Engineer: The target is a single-strand binding protein family protein from Yersinia.

Target sequence: MFAHNNVTLIGNLGGDRKIKTNEHTGEIVGLTLSLGVSKRIPDPNNEGQWIDGADWFQLFISSKNRSFEFLKKHALKGTMITVAGYLRRETWDSKTRKDENGNPMQDSRLDVAPTDIKILRFAKVQDNETPPVDPAEEETASDGQQHGDAGLPTQSPEEQNQADEHYSQNL

Starting binder: NADDADSEAFRRIRRALIRIVIELLRNDPDLTRREREFLRDALQALEAGGLSPDLIAEYATTVVFLIIILLERRARRRRRRQ

The two are predicted to dock like this:
Amino acid sequence: MFAHNNVTLIGNLGGDRKIKTNEHTGEIVGLTLSLGVSKRIPDPNNEGQWIDGADWFQLFISSKNRSFEFLKKHALKGTMITVAGYLRRETWDSKTRKDENGNPMQDSRLDVAPTDIKILRFAKVQDNETPPVDPAEEETASDGQQHGDAGLPTQSPEEQNQADEHYSQNL
Amino acid sequence: NADDADSEAFRRIRRALIRIVIELLRNDPDLTRREREFLRDALQALEAGGLSPDLIAEYATTVVFLIIILLERRARRRRRRQ
Repeated sequence: MFAHNNVTLIGNLGGDRKIKTNEHTGEIVGLTLSLGVSKRIPDPNNEGQWIDGADWFQLFISSKNRSFEFLKKHALKGTMITVAGYLRRETWDSKTRKDENGNPMQDSRLDVAPTDIKILRFAKVQDNETPPVDPAEEETASDGQQHGDAGLPTQSPEEQNQADEHYSQNL
Repeated sequence: NADDADSEAFRRIRRALIRIVIELLRNDPDLTRREREFLRDALQALEAGGLSPDLIAEYATTVVFLIIILLERRARRRRRRQ
């Protein structure tokens, strides 16, 4: 049997990849990416005008994936990537909704399951920002994960923490 | 014997990729900080050896995309000087 289930996405990462570990063993099991795919949306404040927005996709890449080590090192905030993959429906029992027999109803979501990921373009470093982290420092920081600035796609609905694009002061 | 030929081809590809990365680092003043950082990592990883063919292909693919970007930057500079 042959199934046709394909997704192709191109966009920019909203943050550096996040390493995922098994909580009990500490073993690395993969990494996650937050991918923003740009779009134009109507400006709510100016009828007939358009502003930039994005659709956000969370991706999981297993530590056994052939691209894992490459993405671990290079999938940084603002990086433009291509993703080839397919849609996978995840299903679980609802915590609150029940059917007529008192059994939990099913909740679900559609996830993009990546099959191939390529880096197309790195983020520009903004003129007044600190340099990117040295690879040696990233080796030590992989446990902590403080990252320098990178160019962001359009604003993320999840909200970028305290990292403002116009870094106001140094100190 | 076919296995030996495949191994030799990958060794030649790795060496060629190293030379390309060195030339990009030496000869392109328009590399951004992130692009230079990537090329330095690529050089270190490729020179260390022991990379799987898949990982060599990952580096090669991104280097090719970077070359395309750099060629477009050169073309834009030439048009502006007209």

Analyst: All structures and outcomes here are computed predictions, untested by experiment.

Engineer: The first trial is F38I, in the binder's second helix, where Phe38 rests against target Phe70, His74 and Phe122. Does it make the binder stickier in the predictions?

Analyst: No, it is predicted to be far less sticky, with no reliable pose. The shorter, branched isoleucine probably cannot replace a flat ring among those aromatic side chains. Phe38 stays.

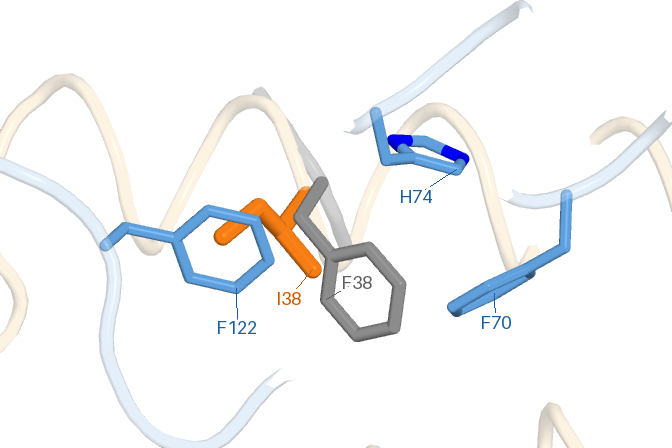
F38I laid onto the earlier pose, with the old side chain gray, the new one orange, and target Phe70, His74 and Phe122 blue. Dashes in these pictures mark polar contacts in a single prediction; only those that persist from model to model count as bonds in the text.

Engineer: In the binder's third helix, Ile69 leans on target Arg121. Is I69N an upgrade?

Analyst: Yes, a predicted upgrade, and it becomes the incumbent. Asn69 hydrogen-bonds to the backbone of target Leu120, so an amide seems to suit this spot by satisfying a polar group that isoleucine cannot.

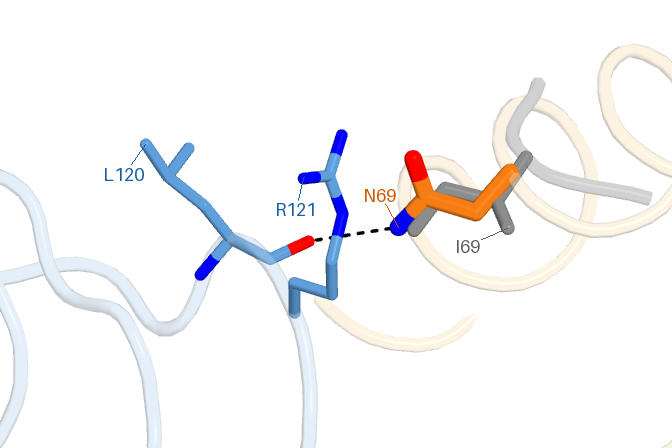
I69N beside target Leu120 and Arg121.

Engineer: F38Q+E58I+F65L replaces the binder's Phe38 ring and two third-helix residues. Glu58 hydrogen-bonds to target Ser67, touches Phe70 and forms a salt bridge with Lys118, while binder Phe65 meets target Leu120. Is this variant predicted to bind worse than the incumbent?

Analyst: Yes, far worse, with no convincing pose predicted. Losing Phe38 may be enough, given F38I, but the mutations' effects cannot be separated.

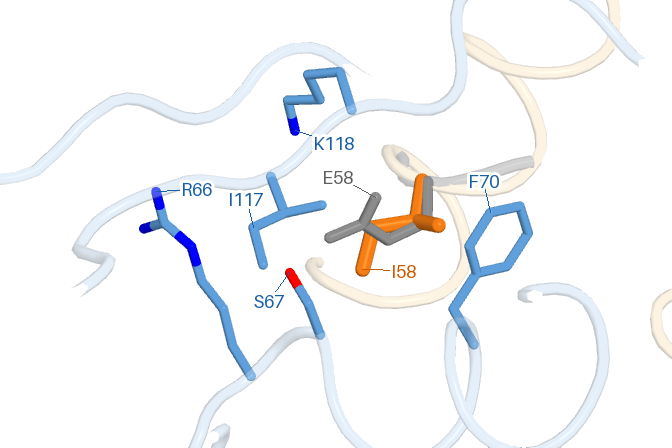
E58I laid onto the earlier pose, near target Ser67, Phe70 and Lys118.

Engineer: Binder Glu35, in the second helix, only grazes target Phe122. How would E35V change engagement?

Analyst: It weakens predicted engagement. Val35 settles against Phe122, and binder Arg34 gains contact with target Leu76, so the contacts don't explain the decline.

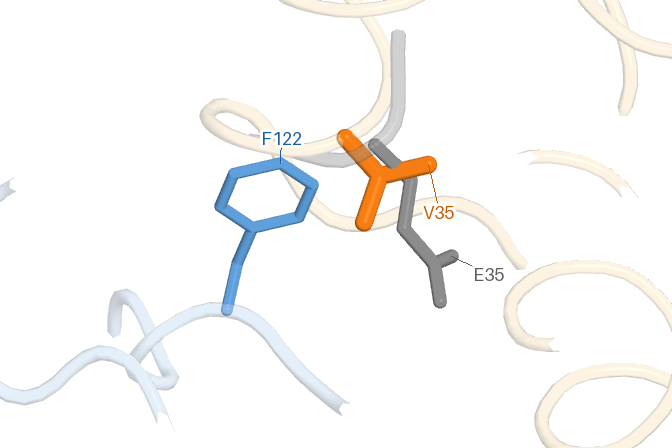
E35V near target Phe122, with the old binder laid onto the new pose.

Engineer: Nearby, binder Arg34 hydrogen-bonds to the target's Lys77 backbone and touches its Ala123. Does R34E+E35V+N69F, which also changes the residues facing target Phe122 and Leu120, make the modelled binder stickier?

Analyst: No, it is modelled as far less sticky, and its placement is uncertain. Removing two side chains that bond to the target's backbone is a plausible cause, as is the charge reversal at position 34.

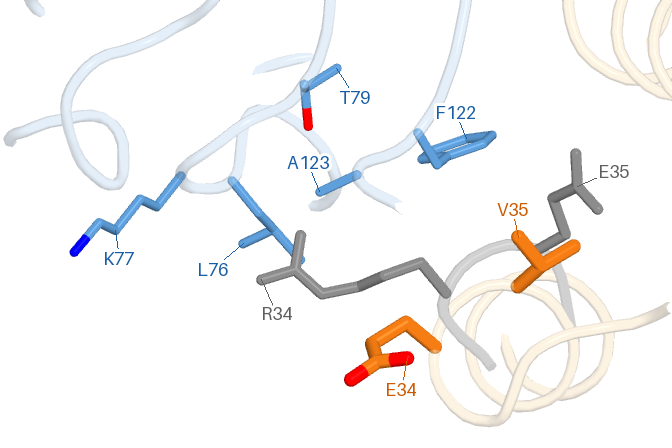
R34E+E35V laid onto the earlier pose, near target Lys77, Phe122 and Ala123.

Engineer: Binder Thr61, in the third helix, just brushes target Lys118. Is T61E an upgrade?

Analyst: No, more of a predicted sidegrade, so Thr61 stays. Glu61 forms a salt bridge with Lys118 while binder Glu58 loses its own, which looks like an even trade.

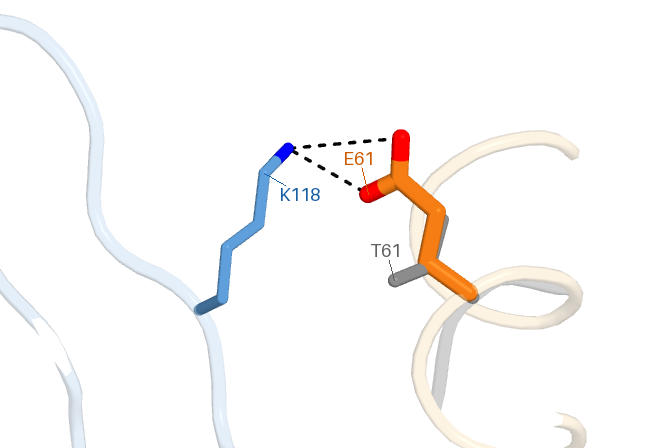
T61E beside target Lys118.

Engineer: Phe10, in the binder's first helix, has no lasting contact with the target. Is the F10Y variant expected to bind worse than the incumbent?

Analyst: No, it is predicted to be equivalent and isn't kept. Tyr10 makes no consistent contact either, so its added hydroxyl presumably has no target partner.

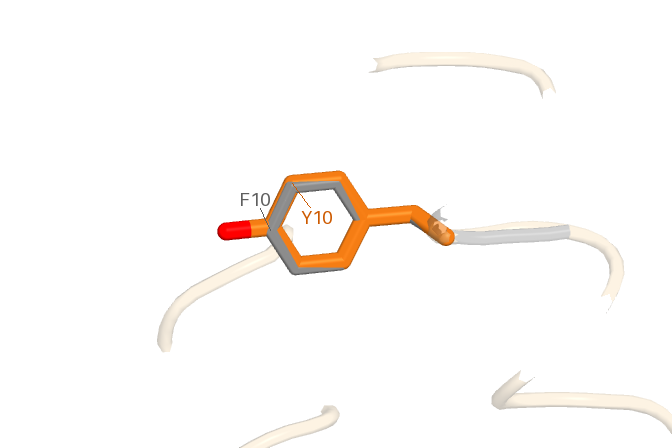
F10Y with the old binder laid onto the new pose and no target residue close enough to draw.

Engineer: E58K+Y59R+R76Q alters the binder's third helix. Glu58 pairs with target Lys118, Tyr59 lies against target Phe70 and hydrogen-bonds to target His74, and Arg76 has no regular target partner. How would engagement change?

Analyst: Predicted engagement weakens greatly, leaving no dependable pose. Lysine at 58 may repel target Lys118, and arginine at 59 gives up an aromatic ring, though neither is tried alone.

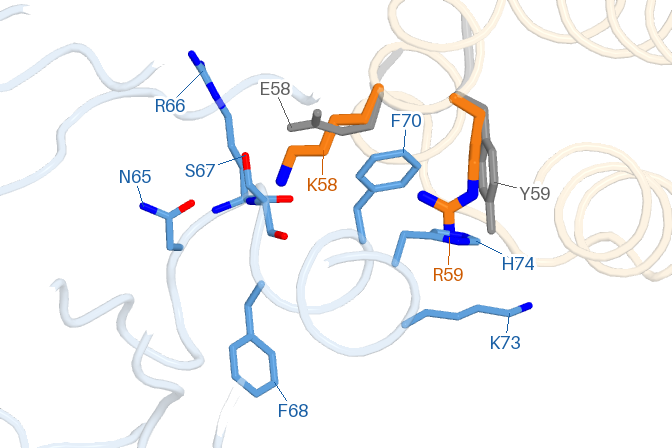
E58K+Y59R laid onto the earlier pose, near target Ser67, Phe70 and His74.

Engineer: Binder Phe65 sits against target Leu120. Does F65Y make the modelled binder stickier?

Analyst: No, it is predicted to be about equally sticky, so Phe65 stays. Tyr65 keeps the Leu120 contact, suggesting either ring serves, although binder Tyr59 loses its hydrogen bond and packing with target His74.

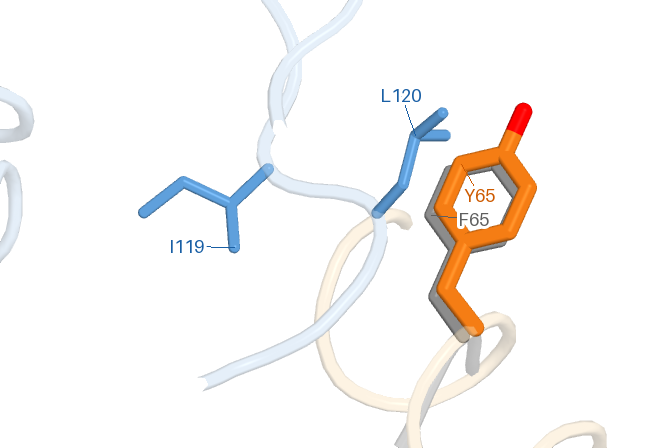
F65Y beside target Ile119 and Leu120.

Engineer: Back at binder Arg34, which reaches target Ala123 and the Lys77 backbone, is R34K an upgrade?

Analyst: Yes, a computed upgrade, and it joins I69N in the incumbent. Lys34 keeps the positive charge but loses the hydrogen bond and only skims target Phe122 and Ala123. The contacts leave this gain unexplained.

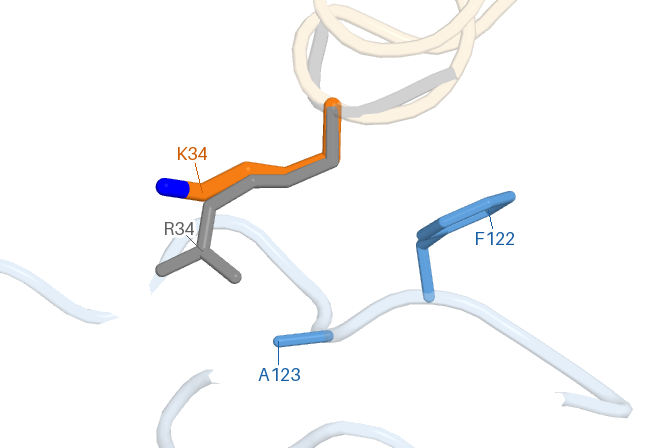
R34K near target Phe122 and Ala123, with the old binder laid onto the new pose.

Engineer: Binder Leu66, in the third helix, lightly touches target Phe122. Is the L66T variant predicted to bind worse than the incumbent?

Analyst: Yes, the prediction is worse. Thr66 still grazes Phe122, and binder Thr62 even gains a hydrogen bond to the target's Ile119 backbone. The cost may lie beyond these contacts, in lost hydrophobic bulk or helix stability.

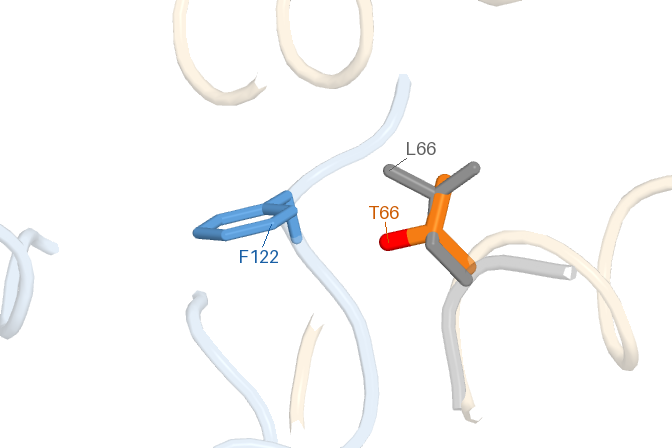
L66T beside target Phe122.

Engineer: K34R+E58N+F65A restores arginine where binder Lys34 skims target Phe122 and Ala123, neutralizes the partner of target Lys118, and removes the ring on target Leu120. How would engagement change?

Analyst: Modelled engagement weakens sharply, and the pose shifts. Binder Asn58 hydrogen-bonds to target Ser67 and Lys118, Ala65 still meets target Leu120, and Arg34 touches target Leu76 and Phe122. Binder Asp41 gains bonds to target Lys73 and His74, but binder Thr62 leaves target Phe70. Perhaps the new bonds cannot repay the lost ring and charge, but no single mutation can be blamed.

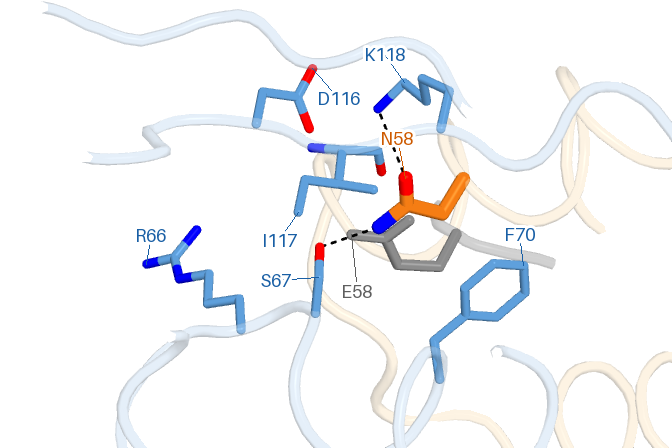
E58N near target Ser67, Phe70 and Lys118.

Engineer: Does L66S, at the binder leucine that brushes target Phe122, make the modelled binder stickier?

Analyst: No, it is predicted to be far less sticky, though Ser66 keeps that faint contact. Both smaller, polar replacements do harm, suggesting that leucine supports the binder's own packing or helix.

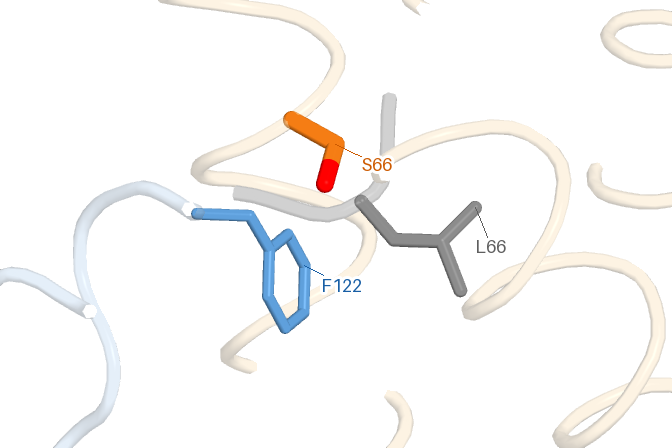
L66S beside target Phe122.

Engineer: E58Q+Y59R+T62W changes three binder residues that touch target Phe70. Thr62, in the third helix, also nestles against target Ile119 and Phe122. Is this variant expected to bind worse than the incumbent?

Analyst: Yes, it is predicted to be far worse, with no trustworthy pose. Tryptophan may crowd the threonine's space, but losing the acid at 58 or the ring at 59 could matter too.

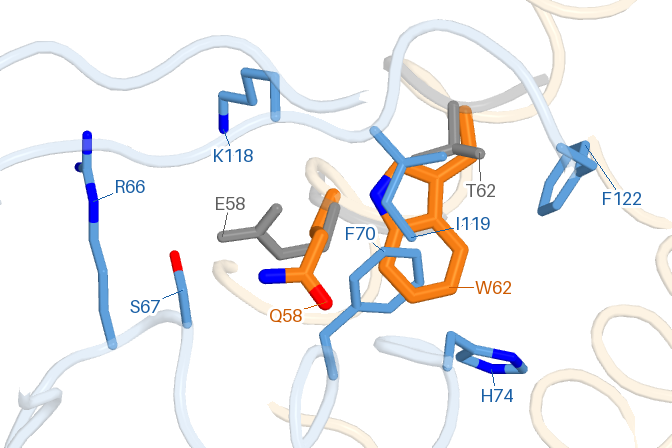
E58Q+T62W laid onto the earlier pose, near target Phe70, Ile119 and Phe122.

Engineer: Binder Asp41, in the second helix, scarcely reaches target Lys73 and His74. Glu58 engages target Ser67, Phe70 and Lys118, and Arg81, near the binder's end, has no stable contact. Is D41S+E58D+R81Q an upgrade?

Analyst: Yes, a predicted upgrade, and all three enter the incumbent. Ser41 hydrogen-bonds to target Lys73. Asp58 keeps the Ser67 bond and Phe70 contact without the salt bridge, and Gln81 remains unengaged. The new hydrogen bond may help, but the credit belongs to the set.

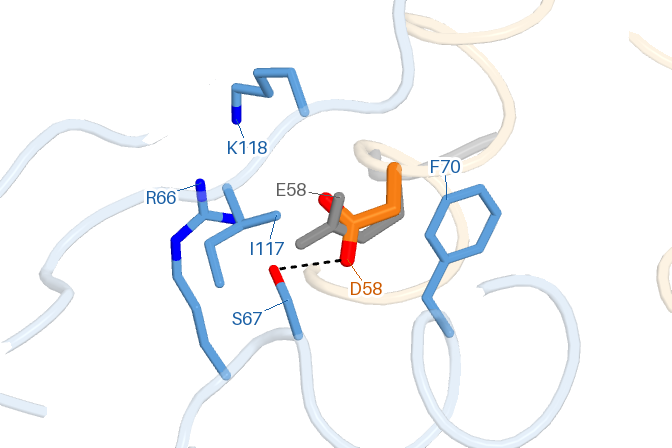
E58D near target Ser67, Phe70 and Lys118.

Engineer: Binder Thr61 now rests on target Lys118, which no longer pairs with position 58. How would T61E change engagement here?

Analyst: It leaves predicted engagement about unchanged and isn't kept. Glu61 forms the salt bridge, and binder Asp58 adds packing against target Ser67. With neither T61E trial helping, this charge pair may barely repay the cost of shedding water.

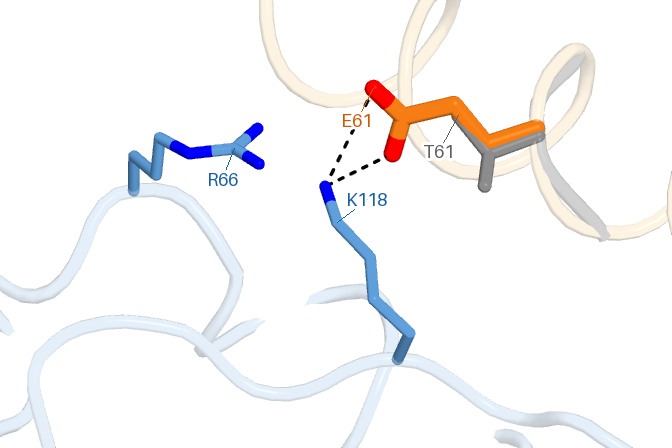
T61E near target Arg66 and Lys118.

Engineer: Which design is best overall?

Analyst: The one carrying R34K+D41S+E58D+I69N+R81Q, predicted to be far better than the start, with a confidently modelled interface.

Final binder: NADDADSEAFRRIRRALIRIVIELLRNDPDLTRKEREFLRSALQALEAGGLSPDLIADYATTVVFLIINLLERRARRRRRQQ

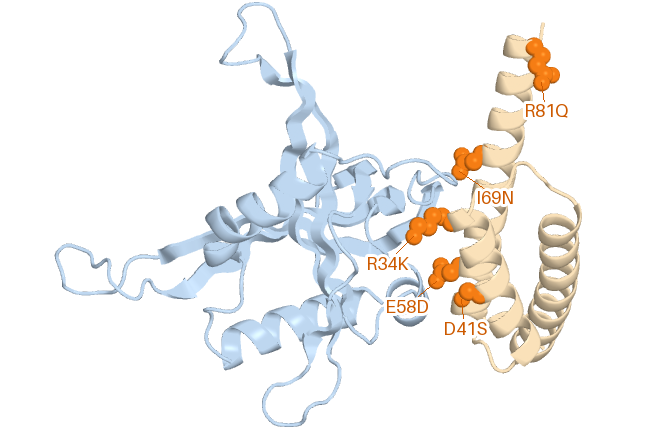
The final complex, with the target pale blue, the binder pale orange and side chains that differ from the start as orange spheres.

Engineer: What does this target want from a binder?

Analyst: The predictions favor covering target Phe70, His74 and Phe122 with aromatic rings at binder positions 38 and 59, supported by Leu55 and a compact Thr62, plus a ring at 65 against target Leu120. The case for Phe38 is direct, while those for 59, 62 and 65 rest largely on combined mutations.

Around that core, they favor short polar side chains: Asn69 for the target's Leu120 backbone and Arg121, and, as a set with Gln81, Ser41 for target Lys73 and Asp58 for target Ser67. Lysine is preferred to arginine at 34. Binder Arg33 and Glu72 form salt bridges with target Asp127 and Arg121, respectively, though neither is varied.

The predictions disfavor losing the ring at 38, placing small polar residues at 66 or valine at 35, and stripping the acid at 58 together with a nearby ring. A salt bridge to target Lys118 appears optional.